The target, the cobalamin biosynthesis protein CbiX from Betaproteobacteria: MPTQHAFILFAHGARDPQWALPFRQLAESLSLRRPDCLVRLAFLELMTPSLADCVDALCADGVTEIQIVPAFMATGAHLRRDLPELVEALQLRHPGISLHVSTALGEALPVQHAMADWIAGLCVQATASSSDAIGQTSAKAANTG

The starting design, a 67-residue minibinder: PPGSSEEEKKYKEKLEKLIEAIDNAAFVLILAGMLAKIYGYSEEQVKAFEKAVLSSLEDAFKEFLSN

The predicted pose of the binder on its target:
Amino acid sequence: MPTQHAFILFAHGARDPQWALPFRQLAESLSLRRPDCLVRLAFLELMTPSLADCVDALCADGVTEIQIVPAFMATGAHLRRDLPELVEALQLRHPGISLHVSTALGEALPVQHAMADWIAGLCVQATASSSDAIGQTSAKAANTG
Amino acid sequence: PPGSSEEEKKYKEKLEKLIEAIDNAAFVLILAGMLAKIYGYSEEQVKAFEKAVLSSLEDAFKEFLSN
């Protein structure tokens, strides 16, 4: 019964490891939400592990289902060429596993909605104080009536 | 023919990489802001992270401007 599923958060990488702070936090949050799955972070360049090394290690640990999640705003033109070739090579190397690639995180509607909500909250709402006063008065009247 | 389709193609590819670096920097800054609100990053952690993002953008611009 030990079919193992894994997520790989696949991010670009940068020279300074502090760049990866939000991705390490996201991986931790995902692990809490899916304790039944392994969660790993992999990088396109400049940081370790690479995607290939990450997939190889998971397969060596007996994982049979891998969902690669590109942690990008969008899949840009050159990544659209390169990522399918990399995944195809990995699938050939591991023919017995299921290897899937989702859309980029920034392209997912729930993520876009969350980003929009966060951005909207950066501006303190003066109308929120006015609405609260009016809404409370109306709600009390409706409840008593 | 110098400055024709071969040079334009190289320039276009370098520009695409730069635009993708800018898009990824924006994404990672927004993501960090959302997570910092939930997990309470220190002011020092935020500054270190922002410096790392700026450094990655500087690298992308240097590559765009290089031969």

The site on the target includes a helical stretch from Q18 to S29, further helical residues such as H78, L105, M115 and W118, and loop residues including H12, R15, D16, F72 and M73. The binder meets it with two helices and the loop between them.

All structures and outcomes here are a computer's predictions, not laboratory measurements. Each mutant is made from the running best, initially the starting design, and compared with it.

## Mutant 1

Binder D23 in helix 1 grazes target M73. In helix 2, A48 rests against target Q18 and S55 just reaches target R15. Are D23W, A48L and S55W tolerated together without loss of affinity?

No, predicted affinity is lost, and the starting design stays. W23 lies against target M73, L48 still meets target Q18, and W55 contacts target R15 and D16. The added contact does not explain the loss. Bulky hydrophobic groups may suit the target's polar R15, D16 and Q18 poorly, but no single change can be blamed.

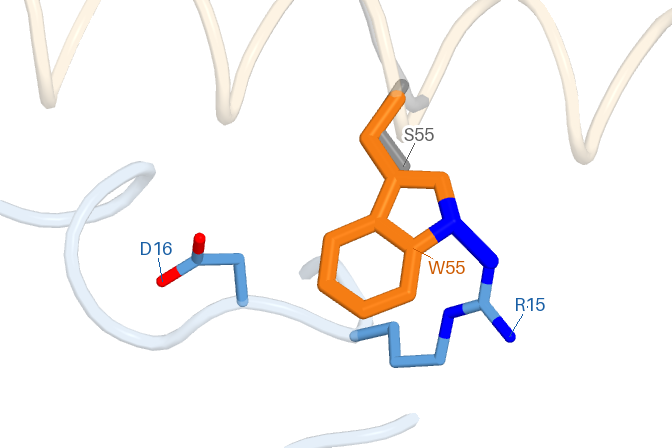
S55W beside target R15 and D16, with the old side chain gray, the new one orange and target residues blue. The close-ups each come from a single predicted structure, whose polar contacts are dashed; the text follows the consensus of the predictions, so the two can differ.

## Mutant 2

Binder K17, in helix 1, leans on target H78. Is K17L favourable or unfavourable for binding?

Neither; it looks neutral in the prediction and is not kept. L17 still touches target H78. Binder E20 loses a hydrogen bond to that histidine, while binder D23, N24 and I30 gain contacts. Position 17 apparently does not need a positive charge.

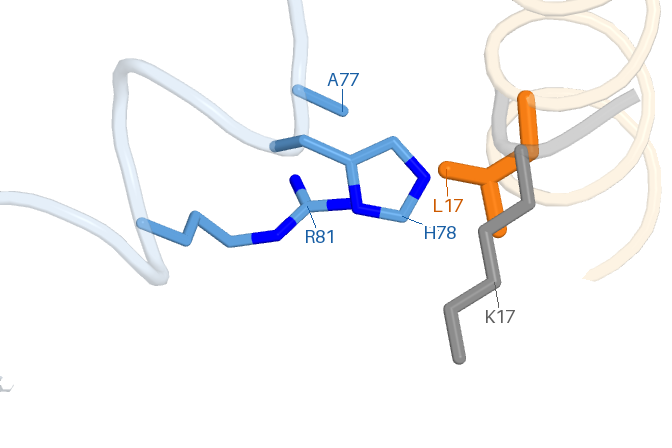
K17L with target A77, H78 and R81.

## Mutant 3

In helix 1, binder F27 sits among target F23, A71, F72, M73, L105 and M115. Binder V28 touches target F23, and binder I30 meets target M115 and W118. Do F27I, V28I and I30E hurt binding?

Yes, they hurt predicted binding severely and are discarded. The binder can no longer be placed with confidence, so its new contacts are unknown. Losing the aromatic ring and putting a charge against hydrophobic residues are both plausible causes, which this mutant cannot separate.

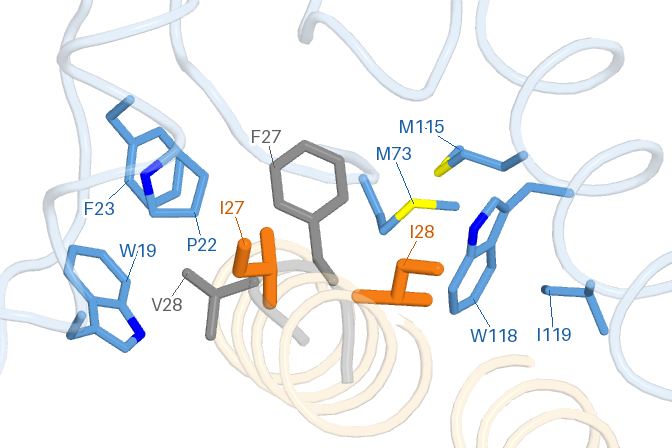
F27I and V28I with target W19, P22, F23, M73, M115, W118 and I119.

## Mutant 4

Binder L31, in helix 1, lies against target P22 and F23. Could L31R cost the binder some of its grip?

Yes, the modelled grip loosens greatly, and leucine stays. No reliable bound arrangement emerges. Proline and phenylalanine side chains offer arginine no hydrogen-bonding partner, so the likely problem is a long, charged group forced into a nonpolar contact.

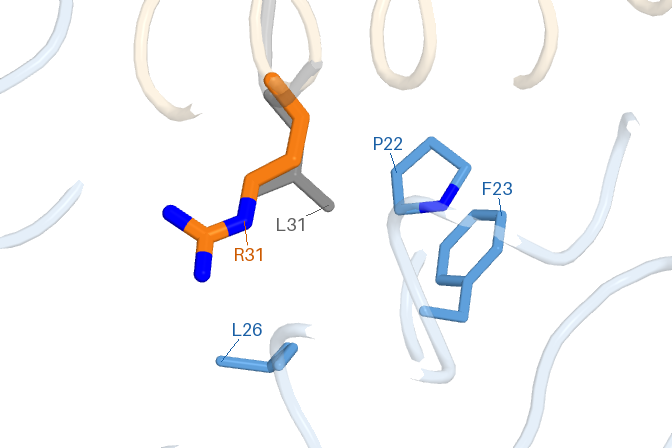
L31R with target P22, F23 and L26.

## Mutant 5

Y41, in the binder's connecting loop, contacts target L21 and Q25. Is Y41L tolerated without loss of affinity?

No, computed affinity falls, and the change is dropped. L41 reaches the same target residues, so the list of partners does not explain the result. A broad, flat ring may cover this part of the target helix better than a smaller, branched side chain.

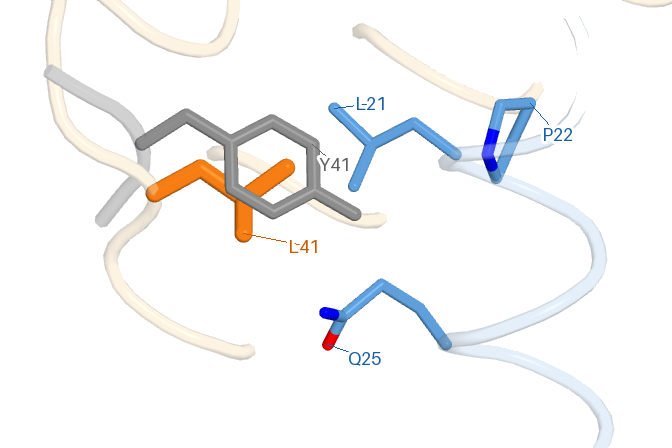
Y41L with target L21, P22 and Q25.

## Mutant 6

In helix 1, binder N24 touches target F72, and binder L35 touches target P22 and Q25. V46, in binder helix 2, has no lasting contact with the target. Are N24D, L35M and V46Y together favourable or unfavourable?

Favourable, by prediction, and this mutant becomes the running best. D24 keeps target F72 and adds packing and a hydrogen bond with target H12. M35 contacts target Q25, and Y46 finds no steady partner. A carboxylate is a good acceptor for a histidine's hydrogen bond, which could explain the gain, but none of the three changes is isolated.

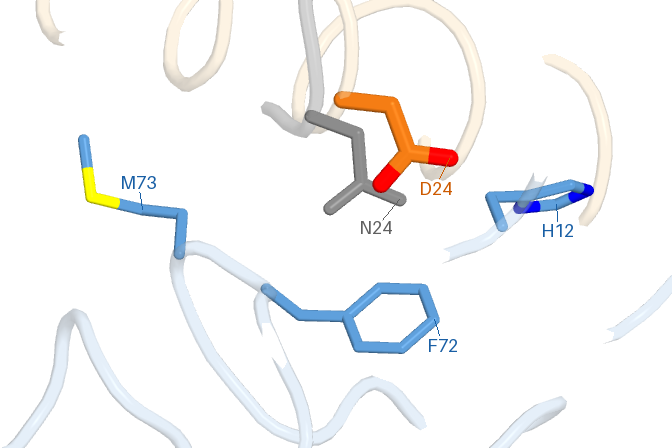
N24D with target H12, F72 and M73.

## Mutant 7

Binder D24 now engages target H12 and F72. In binder helix 2, F49 covers target W19, L21 and P22, while L54 makes no consistent contact. Do D24N, F49V and L54E hurt binding?

No, predicted binding is essentially unchanged, and the running best stands. N24 keeps target F72 and trades H12 for a hydrogen bond to the target's M73 backbone. V49 holds target L21 and P22 but loses W19, which binder V28 picks up. E54 remains without a partner. The H12 bond and the ring at 49 both seem replaceable, although the changes could be offsetting one another.

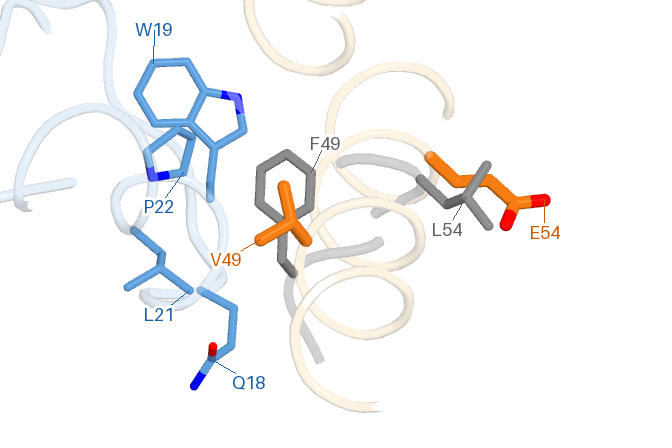
F49V and L54E with target Q18, W19, L21 and P22.

## Mutant 8

Binder E20, in helix 1, rests on target H78 and hydrogen-bonds to its side chain and backbone. Could E20K cost the binder some grip?

Yes, the predicted grip loosens, so glutamate is retained. K20 only brushes target H78 and L79. Lysine's side chain cannot accept hydrogen bonds as glutamate's does, which probably accounts for the loss.

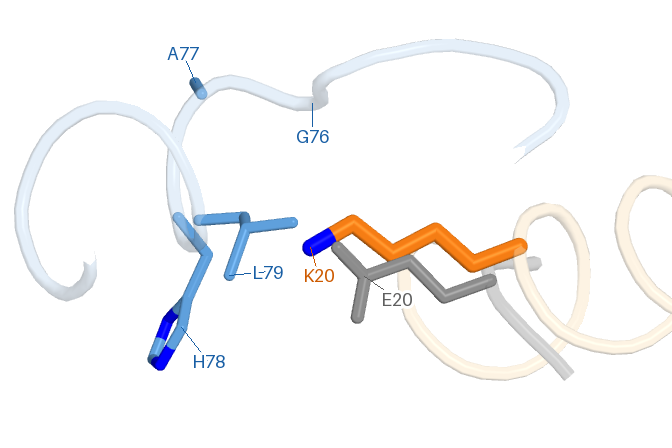
E20K with target G76, A77, H78 and L79.

## Mutant 9

Along binder helix 1, D24 contacts target H12 and F72, M34 nestles against target A114, M115 and W118, and M35 touches target Q25. Are D24A, M34K and M35L tolerated without loss of affinity?

No, predicted affinity drops sharply, and all three are discarded. There is no dependable pose from which to read contacts. M34K is a natural suspect because it brings a charge to a hydrophobic patch, whereas leucine at 35 was already present in the starting design. D24A may also contribute.

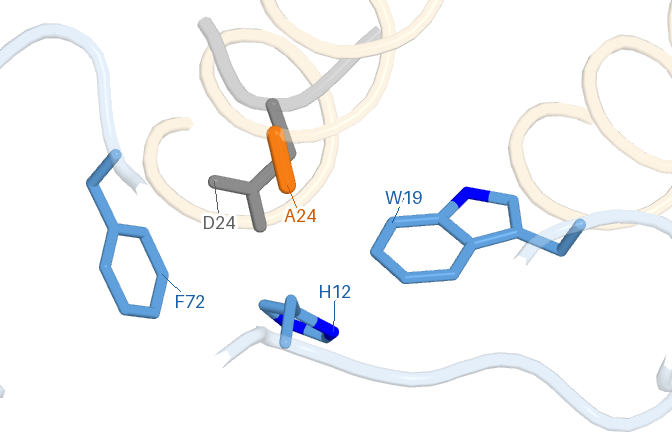
D24A with target H12, W19 and F72.

## Mutant 10

Binder D24 hydrogen-bonds to target H12 and also touches target F72. Is D24E, which lengthens the side chain by one carbon, favourable or unfavourable?

Neither; it is computed to be about neutral, and aspartate stays. E24 keeps target F72 but loses H12, and binder Y39 loses a hydrogen bond to target S29. This again suggests that the H12 bond is not essential.

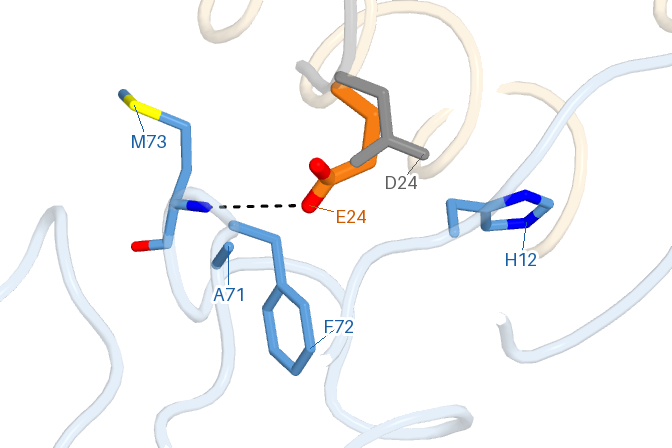
D24E with target H12, A71, F72 and M73.

## Mutant 11

In the running best, binder F27 is surrounded by target F23, A71, F72, M73 and L105. Does F27Y hurt binding?

Yes, it hurts modelled binding badly and is rejected. Y27 keeps most of these neighbours but loses target L105, and binder V28 shifts from target P22 to W19. These differences are modest for so large an effect. The pocket probably has neither room nor a polar partner for the added hydroxyl.

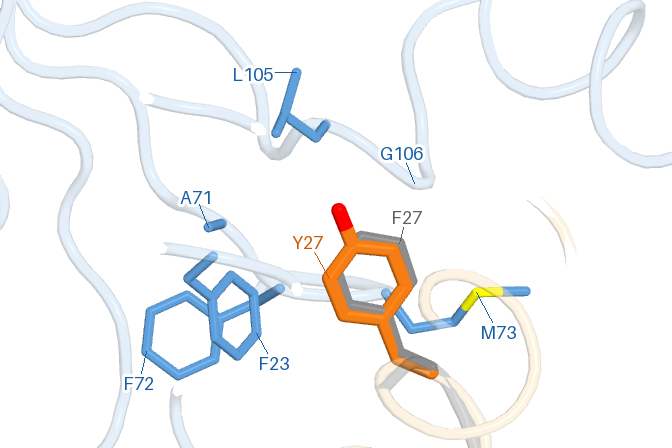
F27Y with target F23, A71, F72, M73, L105 and G106.

## Mutant 12

Binder G33, in helix 1, makes only glancing contact with target W118. Could G33Q cost the binder some grip?

Yes, the grip is expected to loosen, and glycine stays. Q33 presses against target W118, while binder E20 loses a hydrogen bond to target H78. Mutant 2 loses that bond without an overall penalty, so the contacts give no clear explanation. A longer polar side chain may simply fit poorly beside the tryptophan.

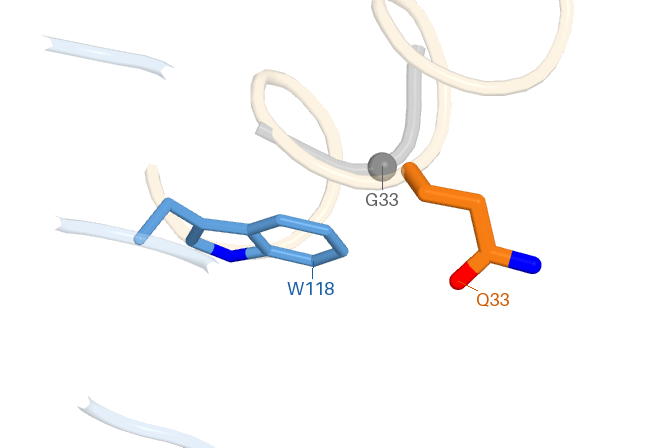
G33Q with target W118.

## Mutant 13

In the running best, the binder's loop residue Y41 touches target L21 and Q25 and hydrogen-bonds to the latter. Is Y41W tolerated without loss of affinity?

Yes, and predicted affinity even improves, making this the running best. W41 preserves those interactions and also reaches target P22. Nearby, binder M35 gains target P22, and binder Y39 gains target E28 and a hydrogen bond to the Q25 backbone, although binder V28 and F49 lose some contact. Taken with Y41L, this suggests that the position rewards a large aromatic surface.

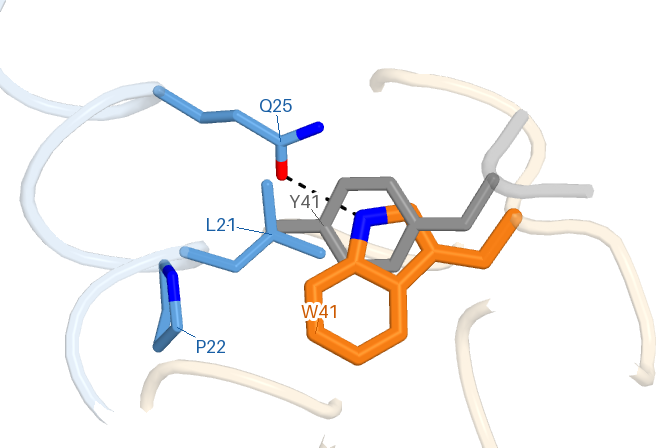
Y41W with target L21, P22 and Q25.

## Mutant 14

Binder A32, in helix 1, sits against target P22. Is A32G favourable or unfavourable for binding?

Favourable in the prediction, and the change joins the running best. G32 scarcely meets target P22, binder F27 regains target M115, and binder Y39 loses target E28. Glycine usually destabilizes a helix, but removing the methyl group here may let helix 1 settle more snugly on the target.

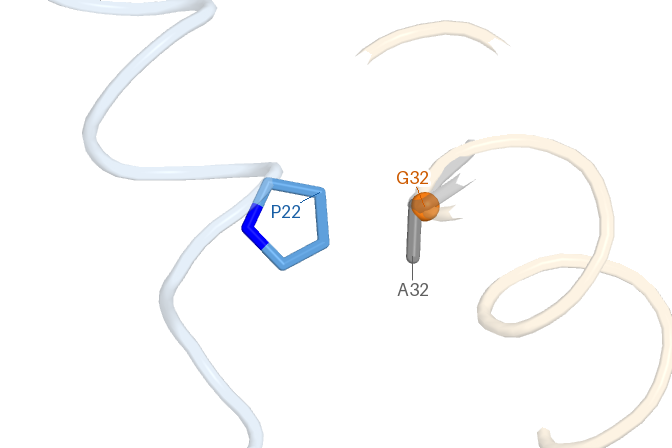
A32G with target P22.

## Mutant 15

Binder F49, in helix 2, now lies across target W19 and P22. Does F49E hurt binding?

Yes, it hurts predicted binding, and phenylalanine stays. E49 retains only target P22. Valine also loses target W19 in mutant 7, with no net cost alongside its companion changes, so the likelier problem is a negative charge on a hydrophobic surface.

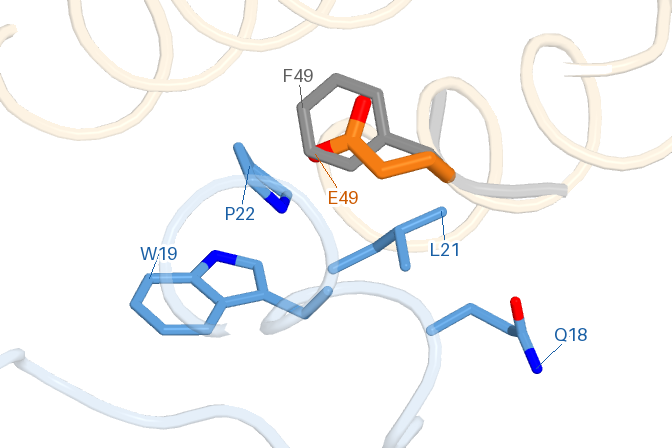
F49E with target Q18, W19, L21 and P22.

## Mutant 16

Binder Y39, in helix 1, rests against target Q25. Could Y39F cost the binder some grip?

No, the modelled grip stays about as before, and the change is not adopted. F39 makes the same contact, suggesting that the hydroxyl adds little here.

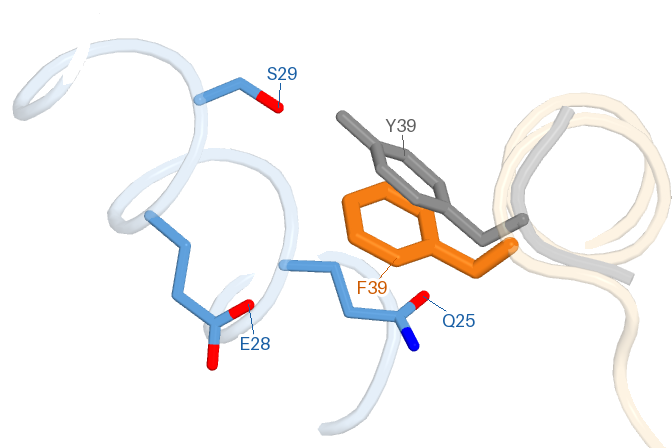
Y39F with target Q25, E28 and S29.

## The final design

The overall best is mutant 14: PPGSSEEEKKYKEKLEKLIEAIDDAAFVLILGGMMAKIYGWSEEQYKAFEKAVLSSLEDAFKEFLSN

It carries N24D, A32G, L35M, Y41W and V46Y. It is predicted to bind far better than the starting design, and its interface is modelled with confidence.

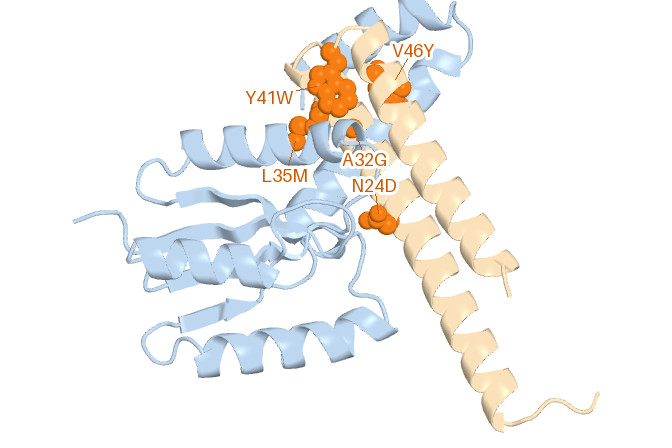
The whole final complex, with the target pale blue, the binder pale orange and side chains that differ from the start as orange spheres.

## What this target wants

The predictions favor a hydrophobic face on binder helix 1. Phenylalanine at 27 fills the pocket around target F23, F72, M73 and L105, and leucine at 31 covers target P22 and F23. Nonpolar side chains at binder 30 and 34 appear to suit the patch around target M115, though that evidence comes from combined changes.

Around this core, the predictions favor a binder with glutamate at 20 to hydrogen-bond with target H78, tryptophan at 41 to span target L21, P22 and Q25, and a hydrophobic residue at 49. Glycine does better than alanine at 32 and glutamine at 33. Binder positions 17, 24 and 39 allow some variation. The salt bridge from binder D59 to target R15 appears in both the starting and final designs, but its importance is untested.

The changes to avoid, by these predictions, are charges on the binder's hydrophobic face, a hydroxyl at 27, a charge reversal at 20 and loss of the ring at 41. Added bulk can create contacts without improving predicted binding.